# Varying a minibinder against a Paenibacillus DUF3168 protein

The target is a DUF3168 domain-containing protein from Paenibacillus.

Target sequence: MFAITELVAFVQSVVPYTYYPNEFPVSAEDNSGYVRIHSGTVPSQWTSQRRPSIQIVVRGDNGPAAEKLANTIYEEFHRRHDCQIGDEHILAIFADQSAPLYLGLDDYHRVLYSINFTAIMLSRF

Starting binder: PSKEEKKEKLKELKEKLKKANPEEALFILRKFVQEHPEVFEFMLRKMARMEDGDEFVVNFLDKIDDGELTKEDVEETIKRIEKIINE

Structure prediction before any mutation:
Amino acid sequence: MFAITELVAFVQSVVPYTYYPNEFPVSAEDNSGYVRIHSGTVPSQWTSQRRPSIQIVVRGDNGPAAEKLANTIYEEFHRRHDCQIGDEHILAIFADQSAPLYLGLDDYHRVLYSINFTAIMLSRF
Amino acid sequence: PSKEEKKEKLKELKEKLKKANPEEALFILRKFVQEHPEVFEFMLRKMARMEDGDEFVVNFLDKIDDGELTKEDVEETIKRIEKIINE
């Protein structure tokens, strides 16, 4: 299983932005995001496939720019195949939704979007 | 194993599948995953790059796990294996 830092590095390599692991730190800049891994499926009996869930949240002080970034993330990751995160080979990535999810504004009127994915990978033991 | 050794294993798999009914094919595939996991992964990576390969691979994995392999699934698997061998 890949580490959160390996996932952050992968996301940044595909769609450049400032990403933090798991949450926004107090000192996070206005135009930044975070990436986290949810519980996925357990390894299956025969093929040993795993399906970790991934959330990418982006924040921006310009609404149209944040929306464009969220759509770019969606388009780059939905149906992405044959890629590598750390030492793990990813067969395919699918969006969990039809479009980025608008979360609204925070207390400082910064725009937030969430983009959620499932990755398909084989576990090796 | 080398790319050539993986292709030879896939040729062997293809020939077994061509002679199998769906229940036999399911058993052959489950055994192949256990005995040759690296060749199975190589095959899936190549299949994922084919047209609509991402959807095929996901459904194929689920059918092997769930035991719901049809004659049409076996025929399509053979066709895709043949593309890999002839690449």

Nothing here has been measured: the structures and all effects on binding are computed predictions.

## Variant 1

The Ala48→Thr/Val58→Pro double swap is predicted to leave affinity about unchanged. On binder helix 3, Thr48 rests against target Leu91, which alanine only grazed. On helix 4, Pro58 covers target Phe94 and Ile120 much as valine did. Binder Asp52 loses its salt bridge to target Arg79. The starting design remains the current lead.

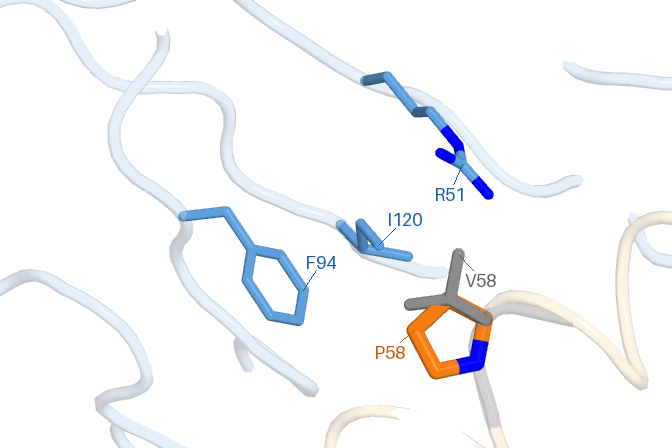
Val58→Pro beside target Arg51, Phe94 and Ile120, with the old side chain gray, the new one orange and target residues blue. The close-ups each come from a single predicted structure, whose polar contacts are dashed; some don't hold up in repeat predictions, and the text doesn't count them.

## Variant 2

Lys14→Met/Glu41→Trp/Asp54→Leu is modelled as favorable for binding. Trp41 gives up glutamate's salt bridge to target Arg124 and spreads across target His89, Leu91 and Leu122. Leu54 likewise sheds a salt bridge to target Arg79, but still lies against that residue and Phe94, and adds His81. Position 14 makes no lasting contact either way.

Covering these largely nonpolar patches probably outweighs the lost ion pairs, though no swap is isolated. All three are carried forward.

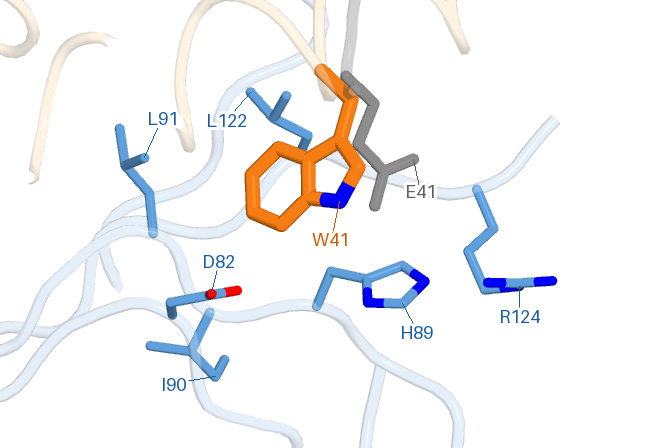
Glu41→Trp among target His89, Leu91, Leu122 and Arg124.

## Variant 3

Carrying Asp62→Glu/Ile64→Leu/Asp65→Asn, the binder is expected to be far weaker than the current lead. Asp65 hydrogen-bonds to target Ser44, Thr47 and Gln49 and to the backbone of Trp46 and Thr47; asparagine keeps only the Ser44 bond. That loop plausibly prefers a carboxylate, which accepts bonds on both oxygens. Glu62 also drops a bond to target Gln49, while Leu64 still meets target Thr47.

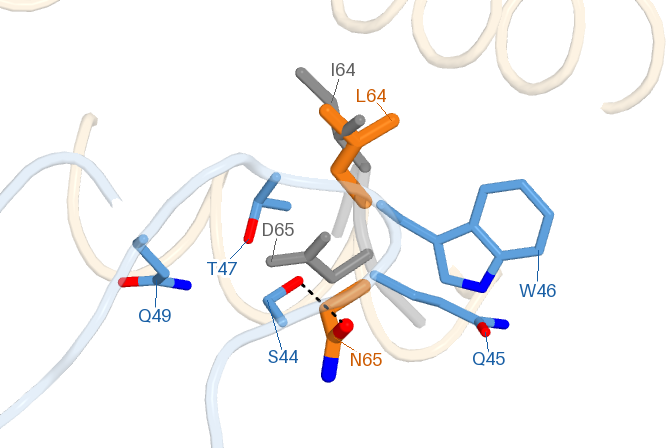
Asp65→Asn and Ile64→Leu beside target Ser44, Trp46, Thr47 and Gln49.

## Variant 4

Adding Arg30→Ile/Asp62→Gln is predicted to make binding much weaker. In the current lead, Arg30 leans on target Trp46, and Asp62 pairs with target Arg51 and bonds to Gln49. Neutral glutamine cannot form that salt bridge, but the variant has no reliable placement on the target, so its contacts are unknown.

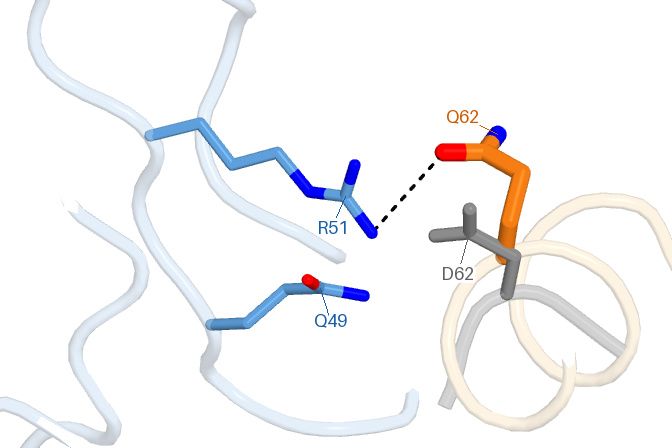
Asp62→Gln with target Gln49 and Arg51.

## Variant 5

As a variant of the current lead, Gln34→Asn/Pro37→Arg/Leu61→Ala is a weaker binder in the model. The shorter Asn34 loses the hydrogen bond to the backbone of target Trp46. Arg37 trades proline's contact with target Phe125 for a bond to the Thr47 backbone. Ala61 largely gives up leucine's packing against target Thr47 and Leu122. The new bond apparently cannot repay these losses.

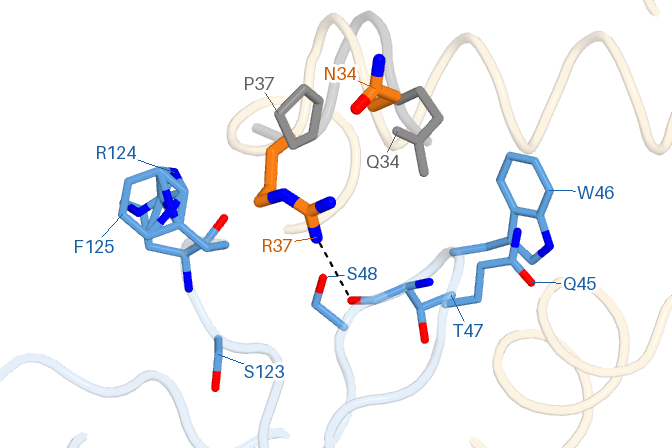
Pro37→Arg and Gln34→Asn near target Trp46, Thr47 and Phe125.

## Variant 6

The Arg45→Asn/Leu54→Glu pair sharply compromises predicted affinity. Asn45 reduces a salt bridge with target Asp82 to a hydrogen bond. Glu54 pairs with target Arg79 and bonds to His81, where leucine offered nonpolar packing. Stripping water from a carboxylate beside target Phe94 may cost more than those bonds return, although either swap could be responsible.

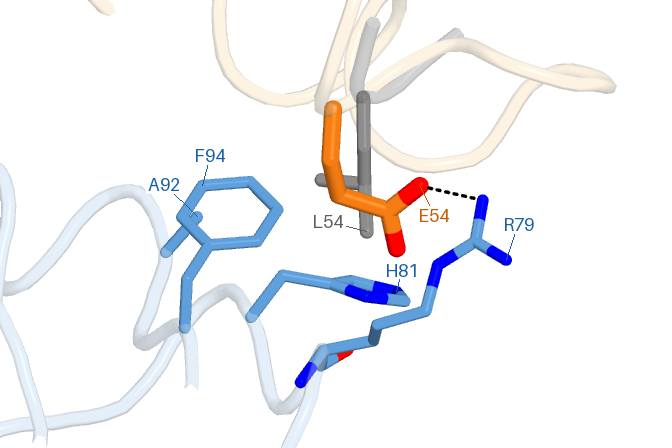
Leu54→Glu with target Arg79, His81 and Phe94.

## Variant 7

Val33→Ala/Val58→Pro is computed to favor binding. Position 33 only skims target Trp46 and Thr47, before and after. Pro58 stays against target Phe94 and Ile120, and its backbone now accepts a hydrogen bond from target Arg51. Binder Gln34 moves its bond from the backbone of target Trp46 to that of Gln45, while binder Asp65 loses some contact with the same loop.

The same proline brought no gain in variant 1, so the benefit may depend on Ala33 or the swaps adopted since. This becomes the current lead.

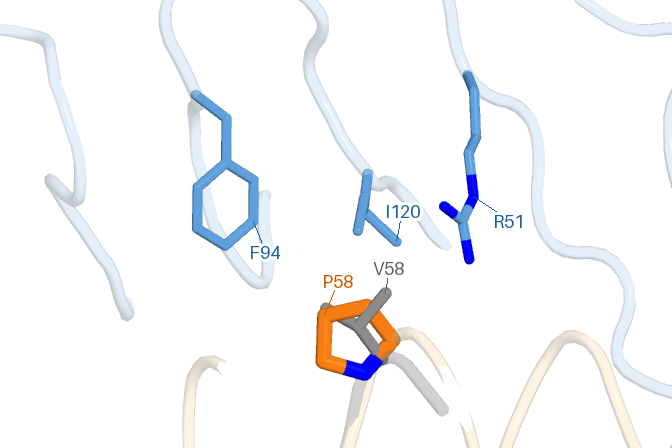
Val58→Pro with target Arg51, Phe94 and Ile120.

## Variant 8

With Leu44→Val/Glu55→Gln, the binder is expected to be weaker than the current lead. Val44 settles against target Leu91, which leucine only brushed, but Gln55 forfeits glutamate's salt bridge to target Arg79. Binder Arg45 also stops packing against target Asp82. The missing charge is a plausible cause.

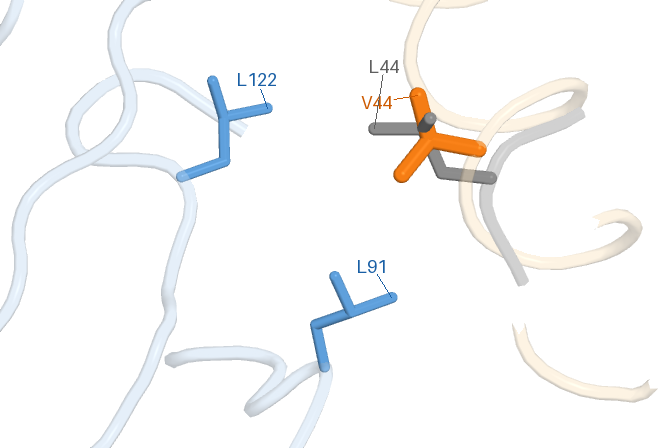
Leu44→Val beside target Leu91 and Leu122.

## Variant 9

Introducing Trp41→Val/Leu61→Ser should, by prediction, weaken binding greatly. Trp41 spans target His89, Ile90, Leu91 and Leu122, and Leu61 lies on target Thr47 and Gln49. The model finds no dependable binding arrangement, perhaps because both replacements offer much less nonpolar surface.

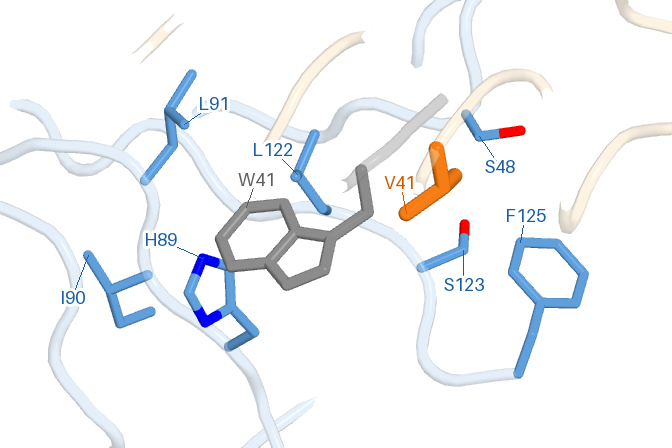
Trp41→Val with target His89, Ile90, Leu91 and Leu122.

## Variant 10

Built on the current lead, Ala33→Glu/Leu54→Ile is a far weaker predicted binder. Its position on the target is uncertain, leaving only the old contacts to reason from. Glutamate may bring unwelcome bulk and charge near target Trp46 and Thr47, and β-branched isoleucine may fit target Arg79, His81 and Phe94 less well than leucine.

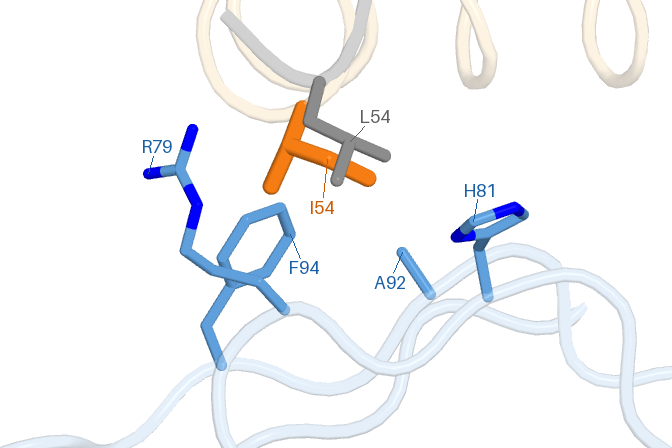
Leu54→Ile with target Arg79, His81 and Phe94.

## Variant 11

The Gln34→Ser/Trp41→Ser swaps severely reduce modelled affinity. Ser34 loses the bond to the backbone of target Gln45 and hardly reaches Trp46. Of the broad patch under tryptophan, Ser41 retains only a glancing contact with target Leu122. Serine seems too short for either job.

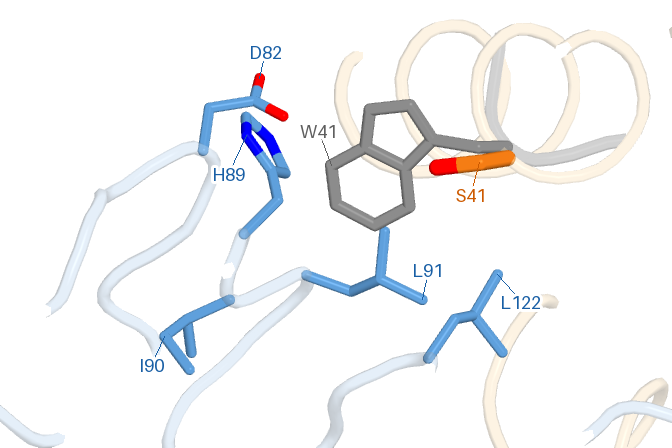
Trp41→Ser with target His89, Ile90, Leu91 and Leu122.

## Variant 12

Ala48→Thr/Arg49→Tyr is predicted to be favorable for binding. Where alanine just grazed target Leu91, Thr48 packs against target His81 and hydrogen-bonds to it. Tyr49 exchanges the salt bridge with target Asp82 for a hydrogen bond and lays its ring against His81 and Asp82.

Thr48 gave no gain in variant 1, where it met target Leu91, so the two may cooperate around the histidine, or tyrosine may do most of the work. Both join the current lead.

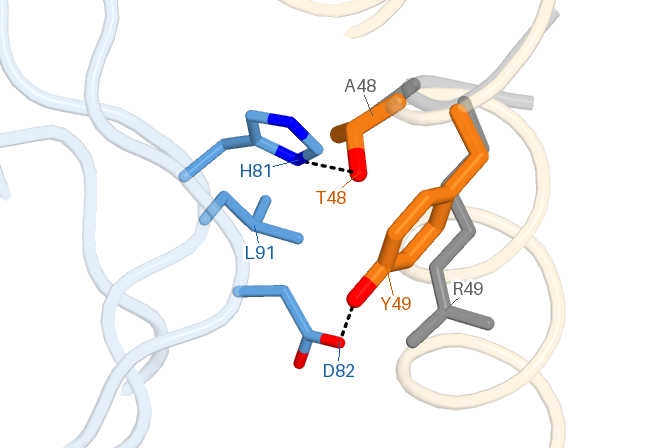
Arg49→Tyr and Ala48→Thr beside target His81, Asp82 and Leu91.

## Variant 13

Carrying Gln34→Trp/Pro58→Gln, the binder is expected to hold less tightly than the current lead. Trp34 loses glutamine's bond to the target Gln45 backbone and, despite its size, scarcely meets the loop. Gln58 still covers target Phe94 and Ile120 but lacks the backbone bond to Arg51. Binder Asp62 and Asp65 also lose hydrogen bonds, suggesting that helix 4 sits differently.

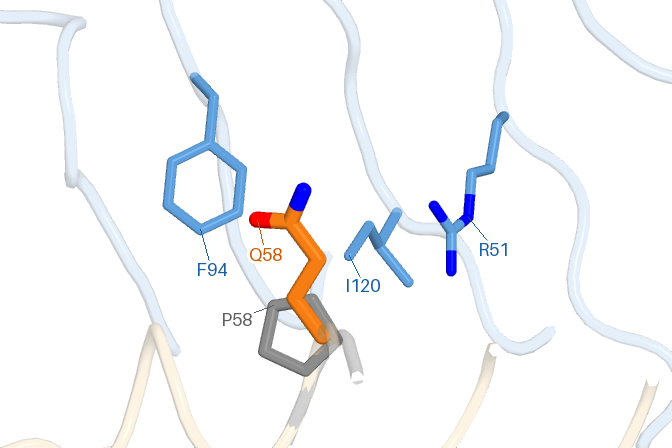
Pro58→Gln with target Arg51, Phe94 and Ile120.

## Variant 14

Adding Trp41→Gln/Asp65→Leu is predicted to loosen binding drastically. Glutamine replaces the ring covering target His89, Ile90, Leu91, Leu122 and Phe125, and leucine's side chain cannot hydrogen-bond to target Ser44, Thr47 or Gln49. No trustworthy complex emerges, plausibly because the polarity is mismatched at both sites.

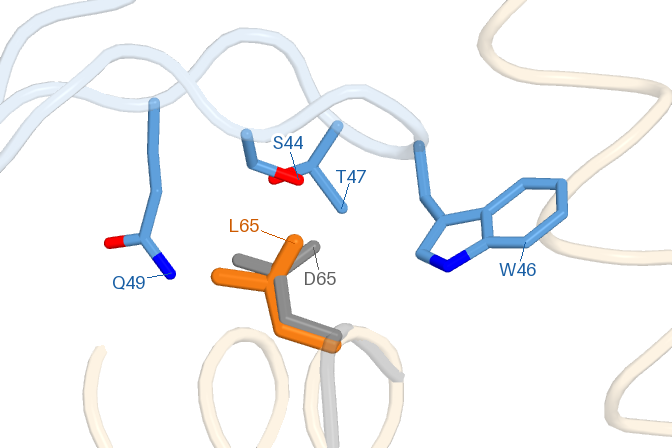
Asp65→Leu, laid onto the earlier design's pose, with target Ser44, Trp46, Thr47 and Gln49.

## Variant 15

As a variant of the current lead, Trp41→Asn/Leu61→Tyr binds far more weakly in the model. Asn41 keeps only target Leu122 from tryptophan's patch. Tyr61 reaches beyond leucine to target Leu91 and Ile120, but binder Asp62 loses its bond to target Gln49. The added bulk does not compensate and may itself disturb its neighbors.

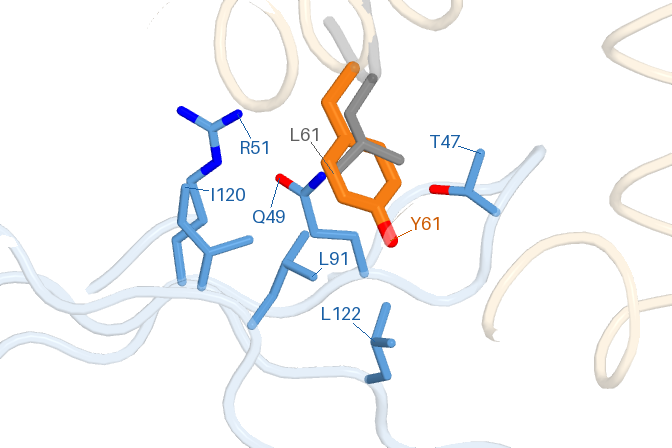
Leu61→Tyr among target Thr47, Gln49, Leu91 and Ile120.

## Variant 16

The Tyr49→Thr/Pro58→Trp/Leu61→Ile combination badly compromises computed affinity. Thr49 lets go of target His81 and Asp82, and binder Thr48 loses the histidine too. Trp58 adds packing with target Arg51 and Thr118, and Ile61 with target Ile120. The losses on helix 3 may dominate, or the new helix 4 contacts may reflect crowding.

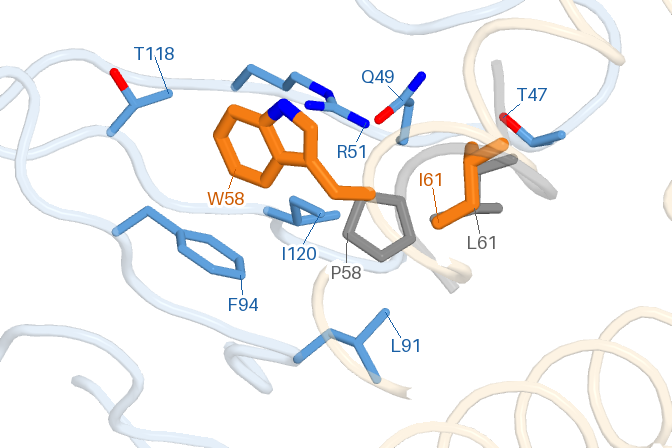
Pro58→Trp and Leu61→Ile with target Thr47, Arg51, Phe94, Thr118 and Ile120.

## Variant 17

Tyr49→Arg/Leu61→Asn is modelled as strongly unfavorable for binding. Arg49 regains its salt bridge to target Asp82, but binder Thr48 loses its bond to target His81. Asn61 hydrogen-bonds to target Thr47 in place of leucine's packing, and binder Asp62 no longer bonds to target Gln49. The new polar contacts appear to be poor substitutes.

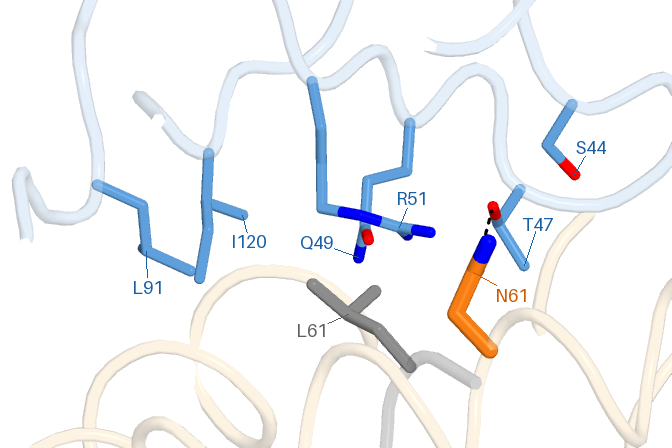
Leu61→Asn near target Thr47, Gln49 and Arg51.

## Variant 18

With Phe40→His/Leu61→Thr, the binder is expected to be much weaker than the current lead. His40 touches target Thr47 as phenylalanine did. Thr61 leaves that residue and hydrogen-bonds to target Gln49 and Arg51. Meanwhile binder Asp62 and Asp65 lose their bonds to target Gln49 and Thr47, respectively, so the hydroxyl may be disrupting the existing network.

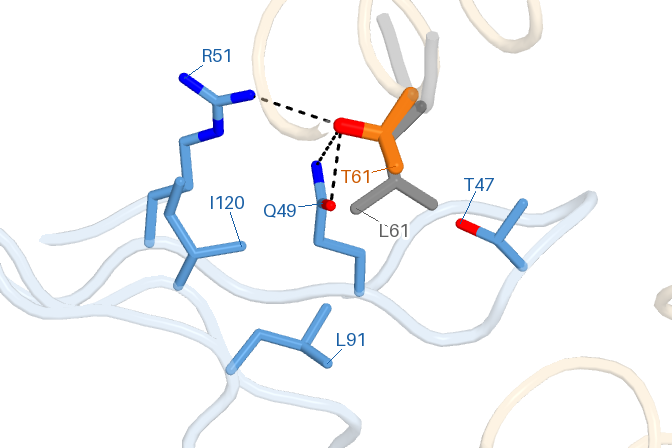
Leu61→Thr near target Thr47, Gln49 and Arg51.

## Variant 19

Introducing Leu54→Val/Leu61→Phe is predicted to make binding far weaker. Val54 keeps leucine's partners, so its contacts explain little. Phe61 extends to target Leu91, Ile120 and Leu122, yet binder Asp62, Ile64 and Asp65 each lose a contact with target Gln49 or Thr47. The ring may wedge the end of helix 4 away from the loop.

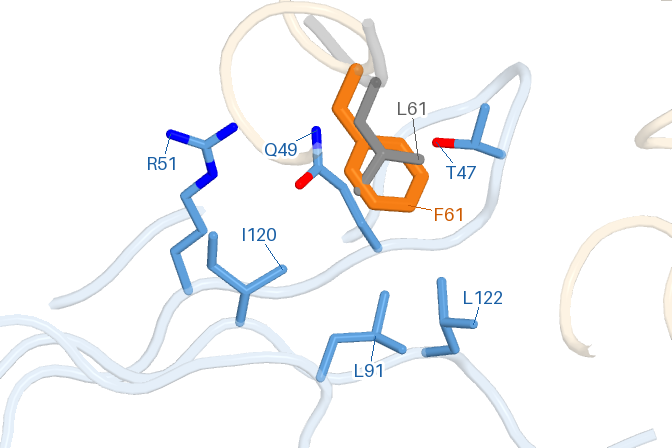
Leu61→Phe among target Thr47, Gln49, Leu91, Ile120 and Leu122.

## The final design

The best design is variant 12, predicted to bind far better than the start. It carries Lys14→Met/Val33→Ala/Glu41→Trp/Ala48→Thr/Arg49→Tyr/Asp54→Leu/Val58→Pro.

Final sequence: PSKEEKKEKLKELMEKLKKANPEEALFILRKFAQEHPEVFWFMLRKMTYMEDGLEFVPNFLDKIDDGELTKEDVEETIKRIEKIINE

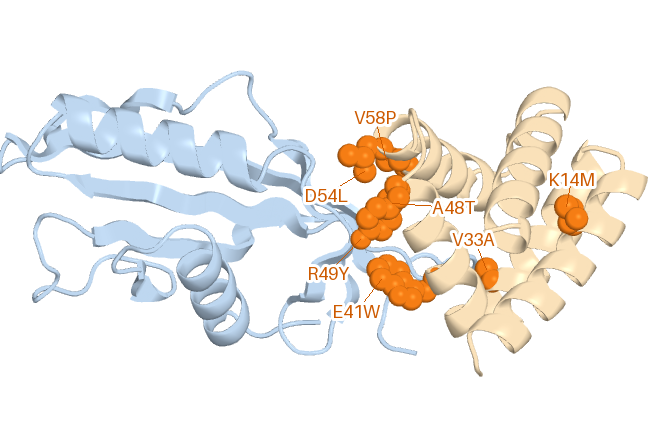
The final complex, with the target pale blue, the binder pale orange and side chains that differ from the start as orange spheres.

## What this target wants

Every variant combines swaps, so preferences at single positions are inferred. On binder helix 3, the predictions favor a large aromatic, Trp41, over target His89, Leu91 and Leu122, with Arg45, Thr48 and Tyr49 combining packing and polar bonds at target His81 and Asp82.

On helix 4 they favor nonpolar Leu54 and compact Pro58 around target Phe94, and acidic Glu55 and Asp62 opposite target Arg79 and Arg51. The target loop from Ser44 to Gln49 is best served by the binder's Asp65 carboxylate, the reach of its Gln34 amide and the packing of its Leu61.

The predictions argue against shrinking binder Trp41, neutralizing those acids, or putting acidic or β-branched residues at 54. Every variant replacing binder Leu61, whether with a smaller, polar, β-branched or aromatic residue, is predicted to bind more weakly, even when that position gains contacts.